# A minibinder against a bacterial HAD family acid phosphatase

The surface covered by the binder on its target, a bacterial HAD family acid phosphatase, consisted of one face of a helix and an adjoining loop, with charged side chains around a largely nonpolar centre.

Target sequence: MHKAVIFDIDGTLADSRHRLQYIEQQPKQWDKFFSESLKDRYIPAVYNEYKKHKKAGNKIMILTGRPEVQRTITEEWLYKKDIRYDELYMCPNKLTNTPQHEVKEAVILSLILQYKLIAAYDDNELMKPIYNRLNIPFFLVQNNKIKE

Starting binder sequence: MTKEELMDLYRRLYRAWRILSVMEVEKYHREGGMSEEQLEEIMRELDKVLEKADKAFERFMRKVEKL

Structure prediction before any mutation:
Amino acid sequence: MHKAVIFDIDGTLADSRHRLQYIEQQPKQWDKFFSESLKDRYIPAVYNEYKKHKKAGNKIMILTGRPEVQRTITEEWLYKKDIRYDELYMCPNKLTNTPQHEVKEAVILSLILQYKLIAAYDDNELMKPIYNRLNIPFFLVQNNKIKE
Amino acid sequence: MTKEELMDLYRRLYRAWRILSVMEVEKYHREGGMSEEQLEEIMRELDKVLEKADKAFERFMRKVEKL
Repeated sequence: MHKAVIFDIDGTLADSRHRLQYIEQQPKQWDKFFSESLKDRYIPAVYNEYKKHKKAGNKIMILTGRPEVQRTITEEWLYKKDIRYDELYMCPNKLTNTPQHEVKEAVILSLILQYKLIAAYDDNELMKPIYNRLNIPFFLVQNNKIKE
Repeated sequence: MTKEELMDLYRRLYRAWRILSVMEVEKYHREGGMSEEQLEEIMRELDKVLEKADKAFERFMRKVEKL
């Protein structure tokens, strides 16, 4: 089986903090919050991990909680940052009320049938027991740094 | 493995199956395999399948709980 790695986007590859202002006040400006995602800076520590795995020939899987309706703008951001990926998994539009870690777990369970998952990067602590149960090395991203 | 751990495993696997069934239909649509009208119809049919499956799964879990 080919080796593969998993990257989340928000808080992991992308720094979304500059656009939080649009949803922290009422009325929430969801359209602007999403459209401003094209201006996100990449997080250097995580980008370096991406480059390392890409150079090693590992498959790159992007696994984000962003809903499918945002696919085009998300693909544009990844292209602008020169992030080449083998698959982009997003949250089904019908399941946006489902906890993100549950949607991600379903995808991870399908991926272990096809790939040897050797590393995963996410800023969501709820992913830790999911990856640990599957013996997949998990690296938590906090404050634009990789913790473990 | 305790009974509680077994029940938790079954719930996690069932939940994953439900999620994947939705994702694969949406993927097929995104890849050009159906129109918006066909997607709406297939999703309605999937909802019917999932509703019946939920009832069967709940009956199964009640039997496991009584072990």

The 67-residue binder laid its first helix across the target's helical residues E102 to S110 and loop residues P92, K94 and L95, while D47 on its second helix paired with K94. Throughout, residues numbered 68 or higher are the target's, and all mutations are in the binder.

Structures and outcomes alike were computed rather than measured, each effect coming from a comparison of predicted interfaces. Every mutant was built on the best design so far, the baseline, and its mutations were kept only if it improved on that design.

## Mutant 1

Three first-helix residues changed: I to N at position 19, E to N at position 26 and R to Q at position 30. I19 had rested against the target's L95, E102, V103 and A106, E26 against P92, and R30 against R71 while forming a salt bridge with E68. This variant was predicted to bind less tightly than the baseline. It could not be placed reliably on the target. Polar asparagine probably suited the nonpolar centre poorly, though no mutation was isolated.

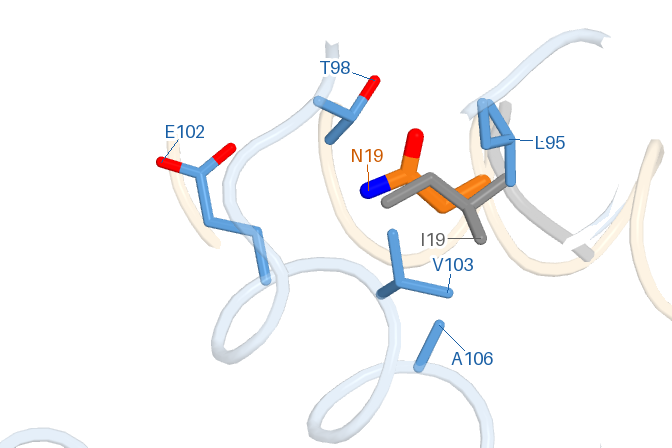
I to N at position 19, with the old side chain gray, the new one orange, and target residues L95, T98, E102, V103 and A106 blue. Only one of the repeated predictions is pictured each time, with dashes for its possible hydrogen bonds; only those that persist from model to model count as bonds in the text.

## Mutant 2

M to K at position 7 altered a first-helix residue with no stable target contact. The binder bearing it was modelled to engage the target about as tightly as the baseline. The lysine found no partner either.

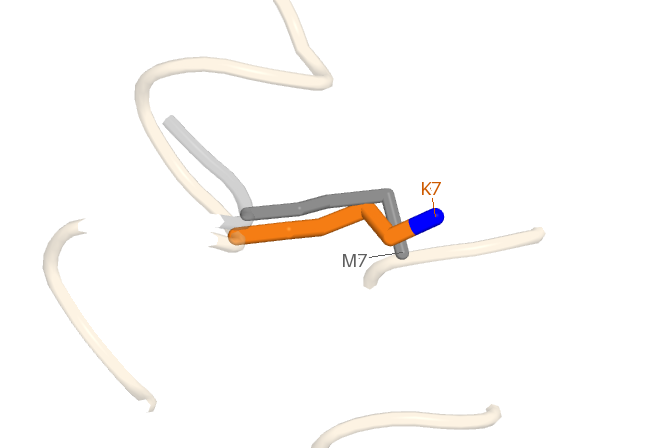
M to K at position 7, with no target residue near enough to draw.

## Mutant 3

A to Q at position 16 accompanied R to I at position 30. A16 had sat against the target's A106, and R30 had reached E68 and R71. Predicted binding fell sharply, and no dependable pose emerged. Glutamine may have crowded a close alanine pairing, and isoleucine could not form a salt bridge.

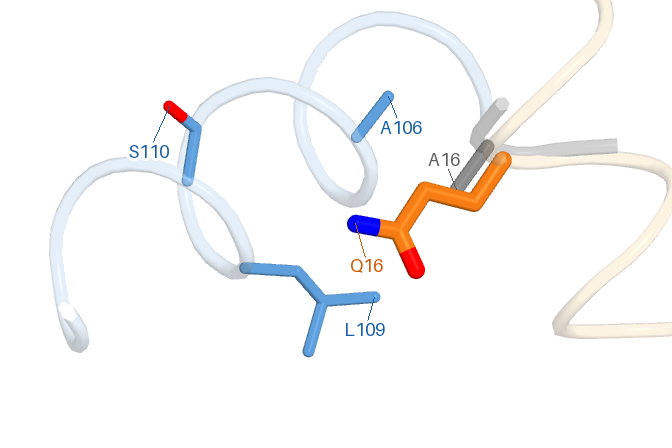
A to Q at position 16, with target residues A106, L109 and S110.

## Mutant 4

Y to L at position 10 replaced a first-helix aromatic residue that had no regular contact with the target. The variant was predicted to bind more tightly and became the baseline. Leucine also stayed clear of the target, so contacts did not explain the gain, although leucine generally favors helices more than tyrosine does.

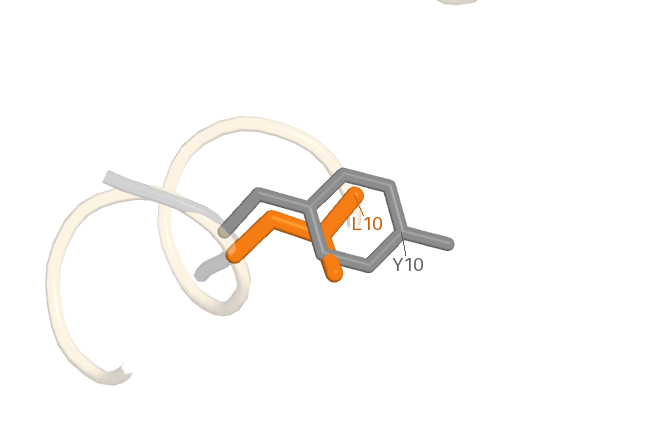
Y to L at position 10, with no target residue within drawing range.

## Mutant 5

R to K at position 12 changed a first-helix residue that had formed a salt bridge with the target's E105 and lain against R133 despite their like charges. The binder bearing lysine was computed to engage the target far less tightly than the baseline. The same contacts persisted, leaving the loss unexplained. Possibly arginine's flat guanidinium group stacked on R133 and hydrogen-bonded to E105 in a way lysine could not.

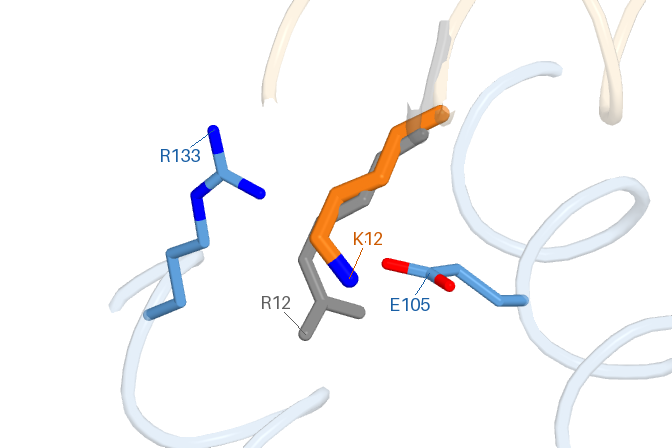
R to K at position 12, beside the target's E105 and R133.

## Mutant 6

This mutant combined R to Q at position 12, L to F at position 13 and V to D at position 22. R12 had met the target's E105 and R133, L13 had grazed L109, and V22 had nestled among P92, K94 and L95. Modelled binding dropped steeply, and the binder's placement became uncertain. Losing a salt bridge and burying a carboxylate were both plausible causes.

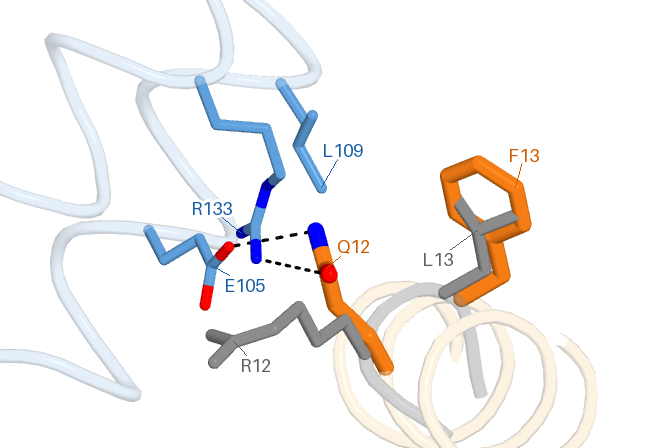
R to Q at position 12 and L to F at position 13, with target residues E105, L109 and R133.

## Mutant 7

R to F at position 15 came with A to K at position 16. R15 had formed salt bridges with the target's E102 and E105, and A16 had touched A106. The variant was predicted to bind much less tightly than the baseline and lacked a trustworthy pose. Phenylalanine could not pair with the glutamates, and lysine was probably too long for alanine's space.

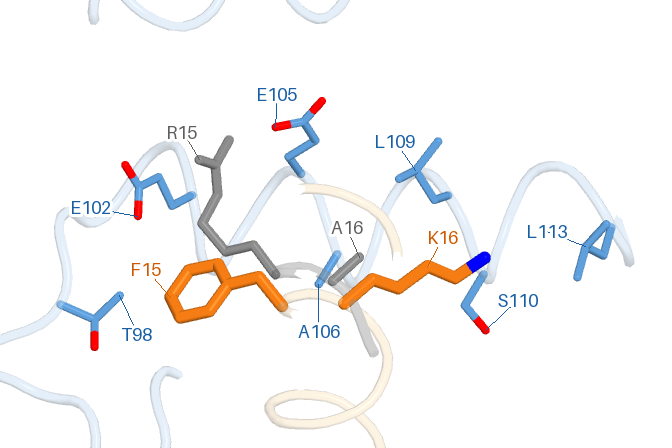
R to F at position 15 and A to K at position 16, with target residues T98, E102, E105, A106, L109, S110 and L113.

## Mutant 8

R to F at position 30 replaced the arginine that had paired with the target's E68 and leaned on R71. The binder bearing it was expected to engage the target less tightly than the baseline. The ring lay against E68. Elsewhere, binder E26 gained contact with N93 and a hydrogen bond to the K94 backbone, and binder K27 paired with E87. These additions apparently did not repay the lost arginine contacts.

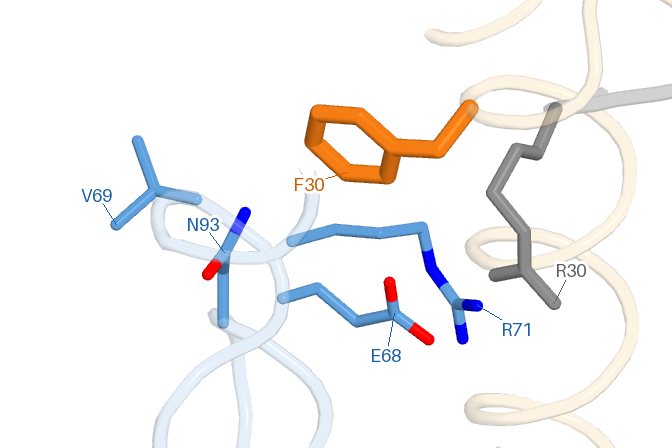
R to F at position 30, with target residues E68, V69, R71 and N93.

## Mutant 9

L to K at position 20 was paired with E to K at position 26. L20 had covered A106 and S110 on the target helix, and E26 had touched P92. Computed binding went down greatly, with no reliable arrangement of the complex. A charge at leucine's sheltered site may have been costly, but the two effects were not separated.

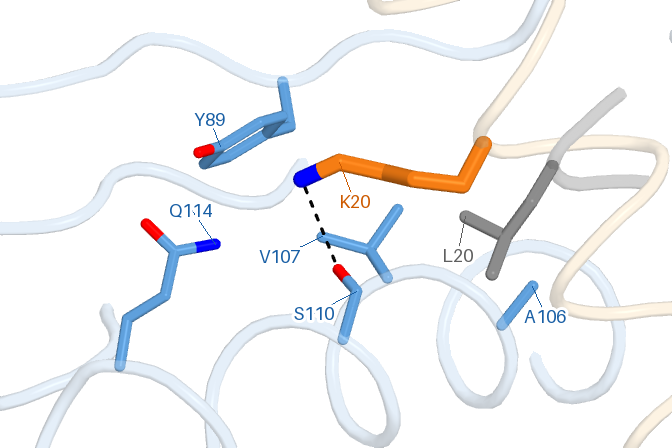
L to K at position 20, with target residues Y89, A106, V107, S110 and Q114.

## Mutant 10

L to R at position 9 changed a first-helix residue without a consistent target partner. The variant was predicted to bind about as tightly as the baseline. Arginine made no lasting contact either, which probably explained the tolerance.

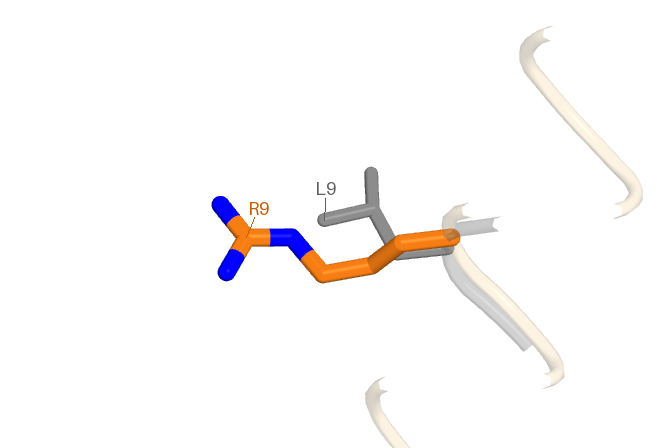
L to R at position 9, with no target residue close enough to show.

## Mutant 11

R to L at position 12 joined E to K at position 26. R12 had contacted the target's E105 and R133, and E26 had rested on P92. The binder bearing both was modelled to engage the target far less tightly than the baseline, and its pose was unresolved. Losing R12 could have sufficed, given mutant 5, though K26 may have contributed.

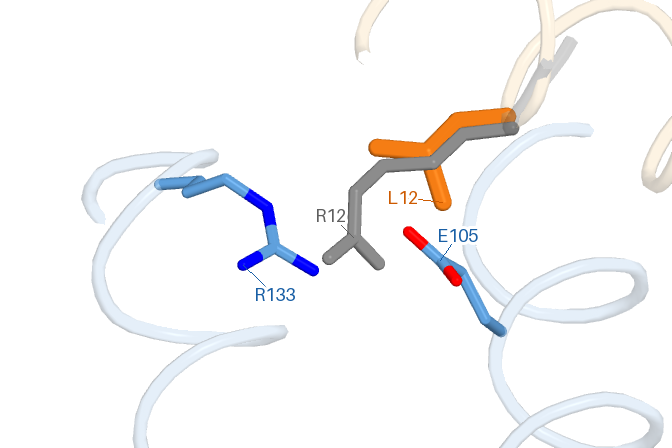
R to L at position 12, overlaid on the earlier design's pose, with target residues E105 and R133.

## Mutant 12

L to Y at position 20 changed only the residue lying over the target's A106 and S110. Predicted binding fell a long way, and no convincing placement was found. The larger, rigid ring probably did not fit where the two helices met.

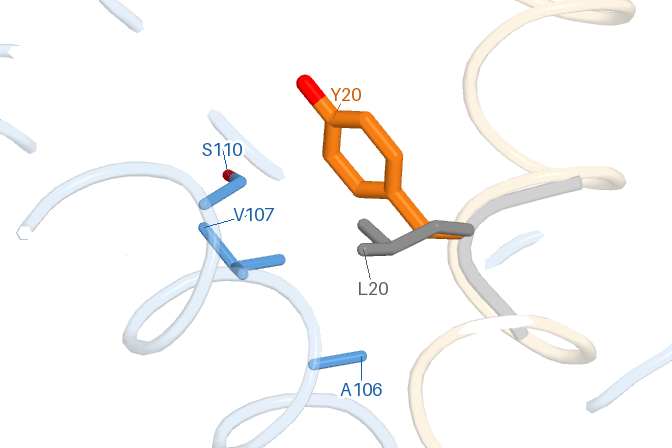
L to Y at position 20, with target residues A106, V107 and S110.

## Mutant 13

The mutations were K to L at position 3 and, on the second helix, L to K at position 39 and M to F at position 43. Only M43 had reached the target, brushing K94. The variant was predicted to bind more tightly, and all three mutations entered the baseline. F43 pressed against K94, while L3 and K39 had no stable contacts. A ring against lysine's hydrocarbon stem was a plausible source of the gain, but was not tested alone.

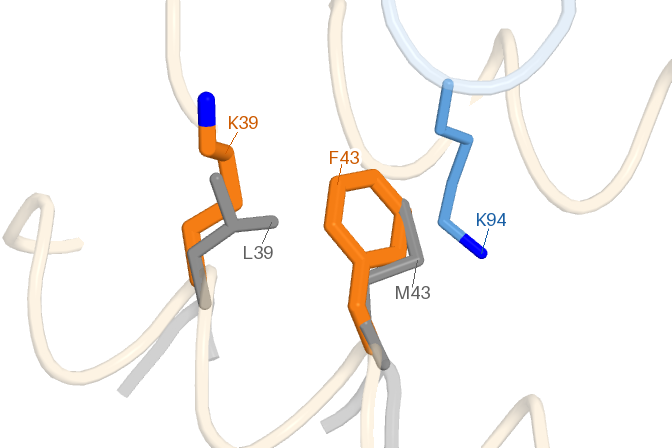
M to F at position 43 and L to K at position 39, with the target's K94.

## Mutant 14

V to M at position 22 lengthened a side chain seated among the target's P92, K94 and L95. The binder bearing it was computed to engage the target much less tightly than the baseline. Methionine kept only the L95 contact, suggesting that compact, branched valine matched the loop better.

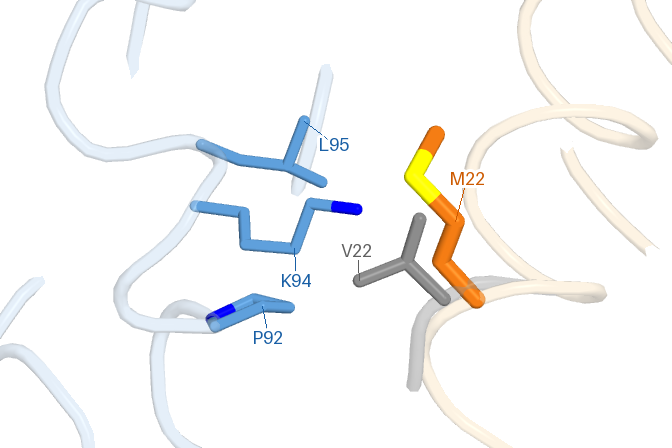
V to M at position 22, with target residues P92, K94 and L95.

## Mutant 15

This mutant carried L to G at position 20, M to Y at position 23 and D to L at position 47. L20 had covered the target's A106 and S110, M23 had met P92 and V107, and D47 had paired with K94. Modelled binding declined sharply.

Y23 kept methionine's partners and added Y89, L95, V103 and a hydrogen bond to the M90 backbone. However, G20 scarcely reached A106, L47 had no partner, and binder residues A16, I19 and V22 lost A106, L95 and P92, respectively. Binder E26 now met K94, R30 lay against E68, and E31 neared the like-charged E87. The helix seemed to have shifted, gaining contacts at the expense of its central fit.

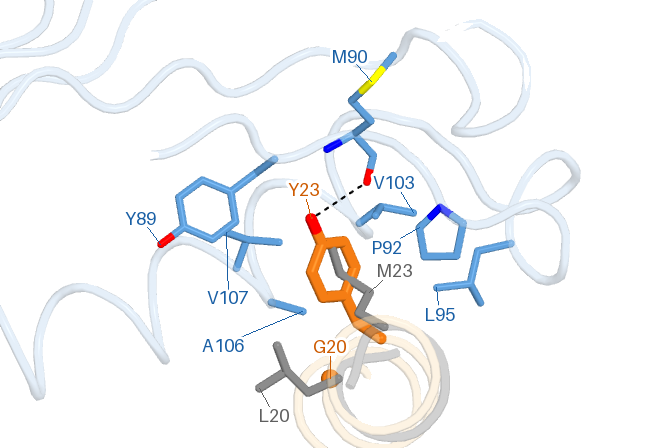
M to Y at position 23 and L to G at position 20, with target residues Y89, M90, P92, L95, V103, A106 and V107.

## Mutant 16

M to K at position 7 recurred on the newer baseline, where M7 still lacked a target partner. The variant was predicted to bind about as tightly as that baseline, and lysine again stayed outside the interface.

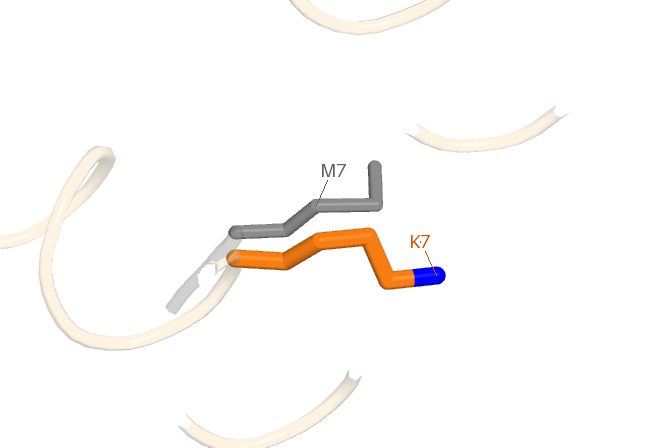
M to K at position 7, with no target residue near enough to appear.

## Mutant 17

R to E at position 30 reversed the charge of the residue touching the target's E68 and R71. The binder bearing it was expected to engage the target far less tightly than the baseline. No pose could be trusted. Repulsion from E68 may have outweighed any attraction to R71, consistent with the milder loss for neutral phenylalanine.

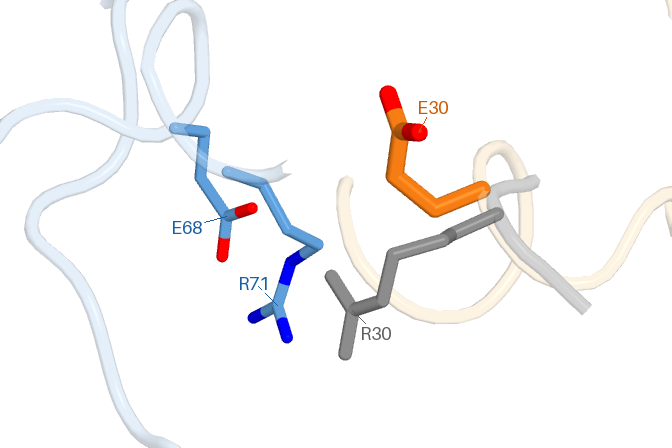
R to E at position 30, with target residues E68 and R71.

## Mutant 18

M to E at position 7, R to E at position 11 and F to N at position 43 came together. Only F43 had held a steady target contact, with K94. Computed binding went down. N43 merely skimmed K94, supporting a role for the ring, although the added negative charge could also have mattered.

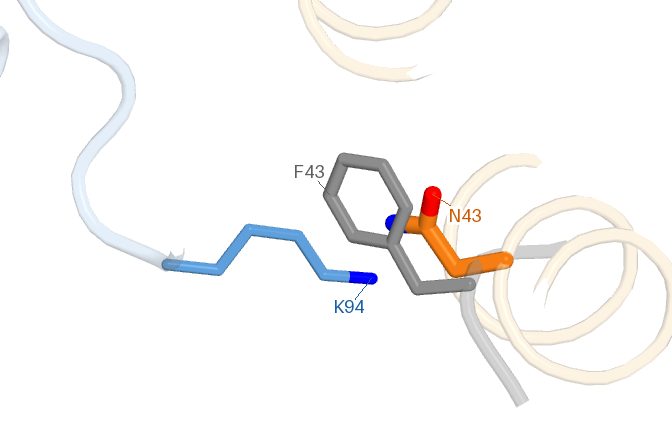
F to N at position 43, with the target's K94.

## Mutant 19

R to K at position 11 and L to F at position 50 changed one residue on each helix, neither in regular contact with the target. The variant was predicted to bind more tightly and became the baseline. Neither new side chain gained a target partner, so contacts did not account for the improvement.

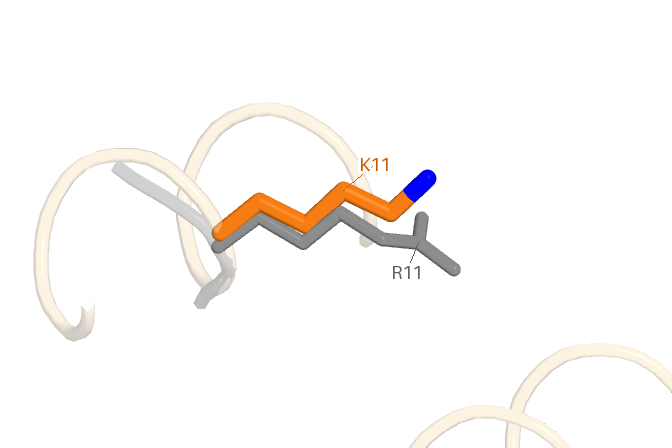
R to K at position 11, with no target residue close enough to draw.

## The final design and what the target favored

Mutant 19 was the best design overall, predicted to bind far more tightly than the start, with a confidently modelled interface. It carried the new residues L3, L10, K11, K39, F43 and F50.

Final binder sequence: MTLEELMDLLKRLYRAWRILSVMEVEKYHREGGMSEEQKEEIFRELDKVFEKADKAFERFMRKVEKL

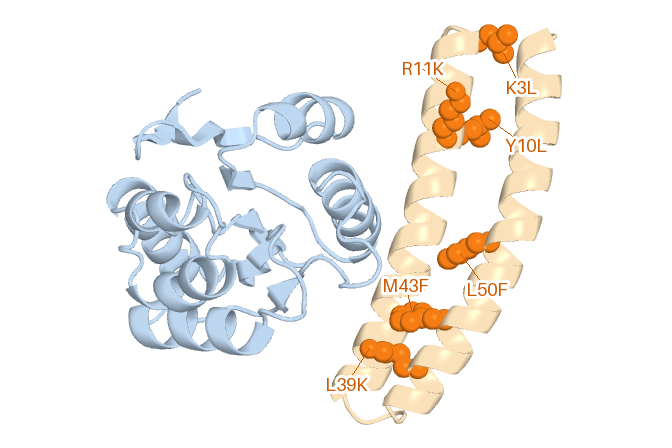
The final complex, with the target pale blue, the binder pale orange and side chains that differ from the start as orange spheres.

The predictions favored a closely fitted nonpolar strip on the binder's first helix: small A16, aliphatic I19 and L20, compact V22 and flexible M23. Arginines flanked it, with R12 pairing with the target's E105, R15 with E102 and R30 with E68. On the second helix, aromatic F43 and acidic D47 both held the target's K94. Single mutations supported the choices at positions 12, 20, 22 and 30, while the rest were inferred from contacts and combined mutants.

The predictions disfavored added bulk or charge in the strip, charge reversal at position 30, and even lysine in place of R12. Every predicted gain came from keeping that first-helix face intact and changing residues at the rim of the interface or away from it.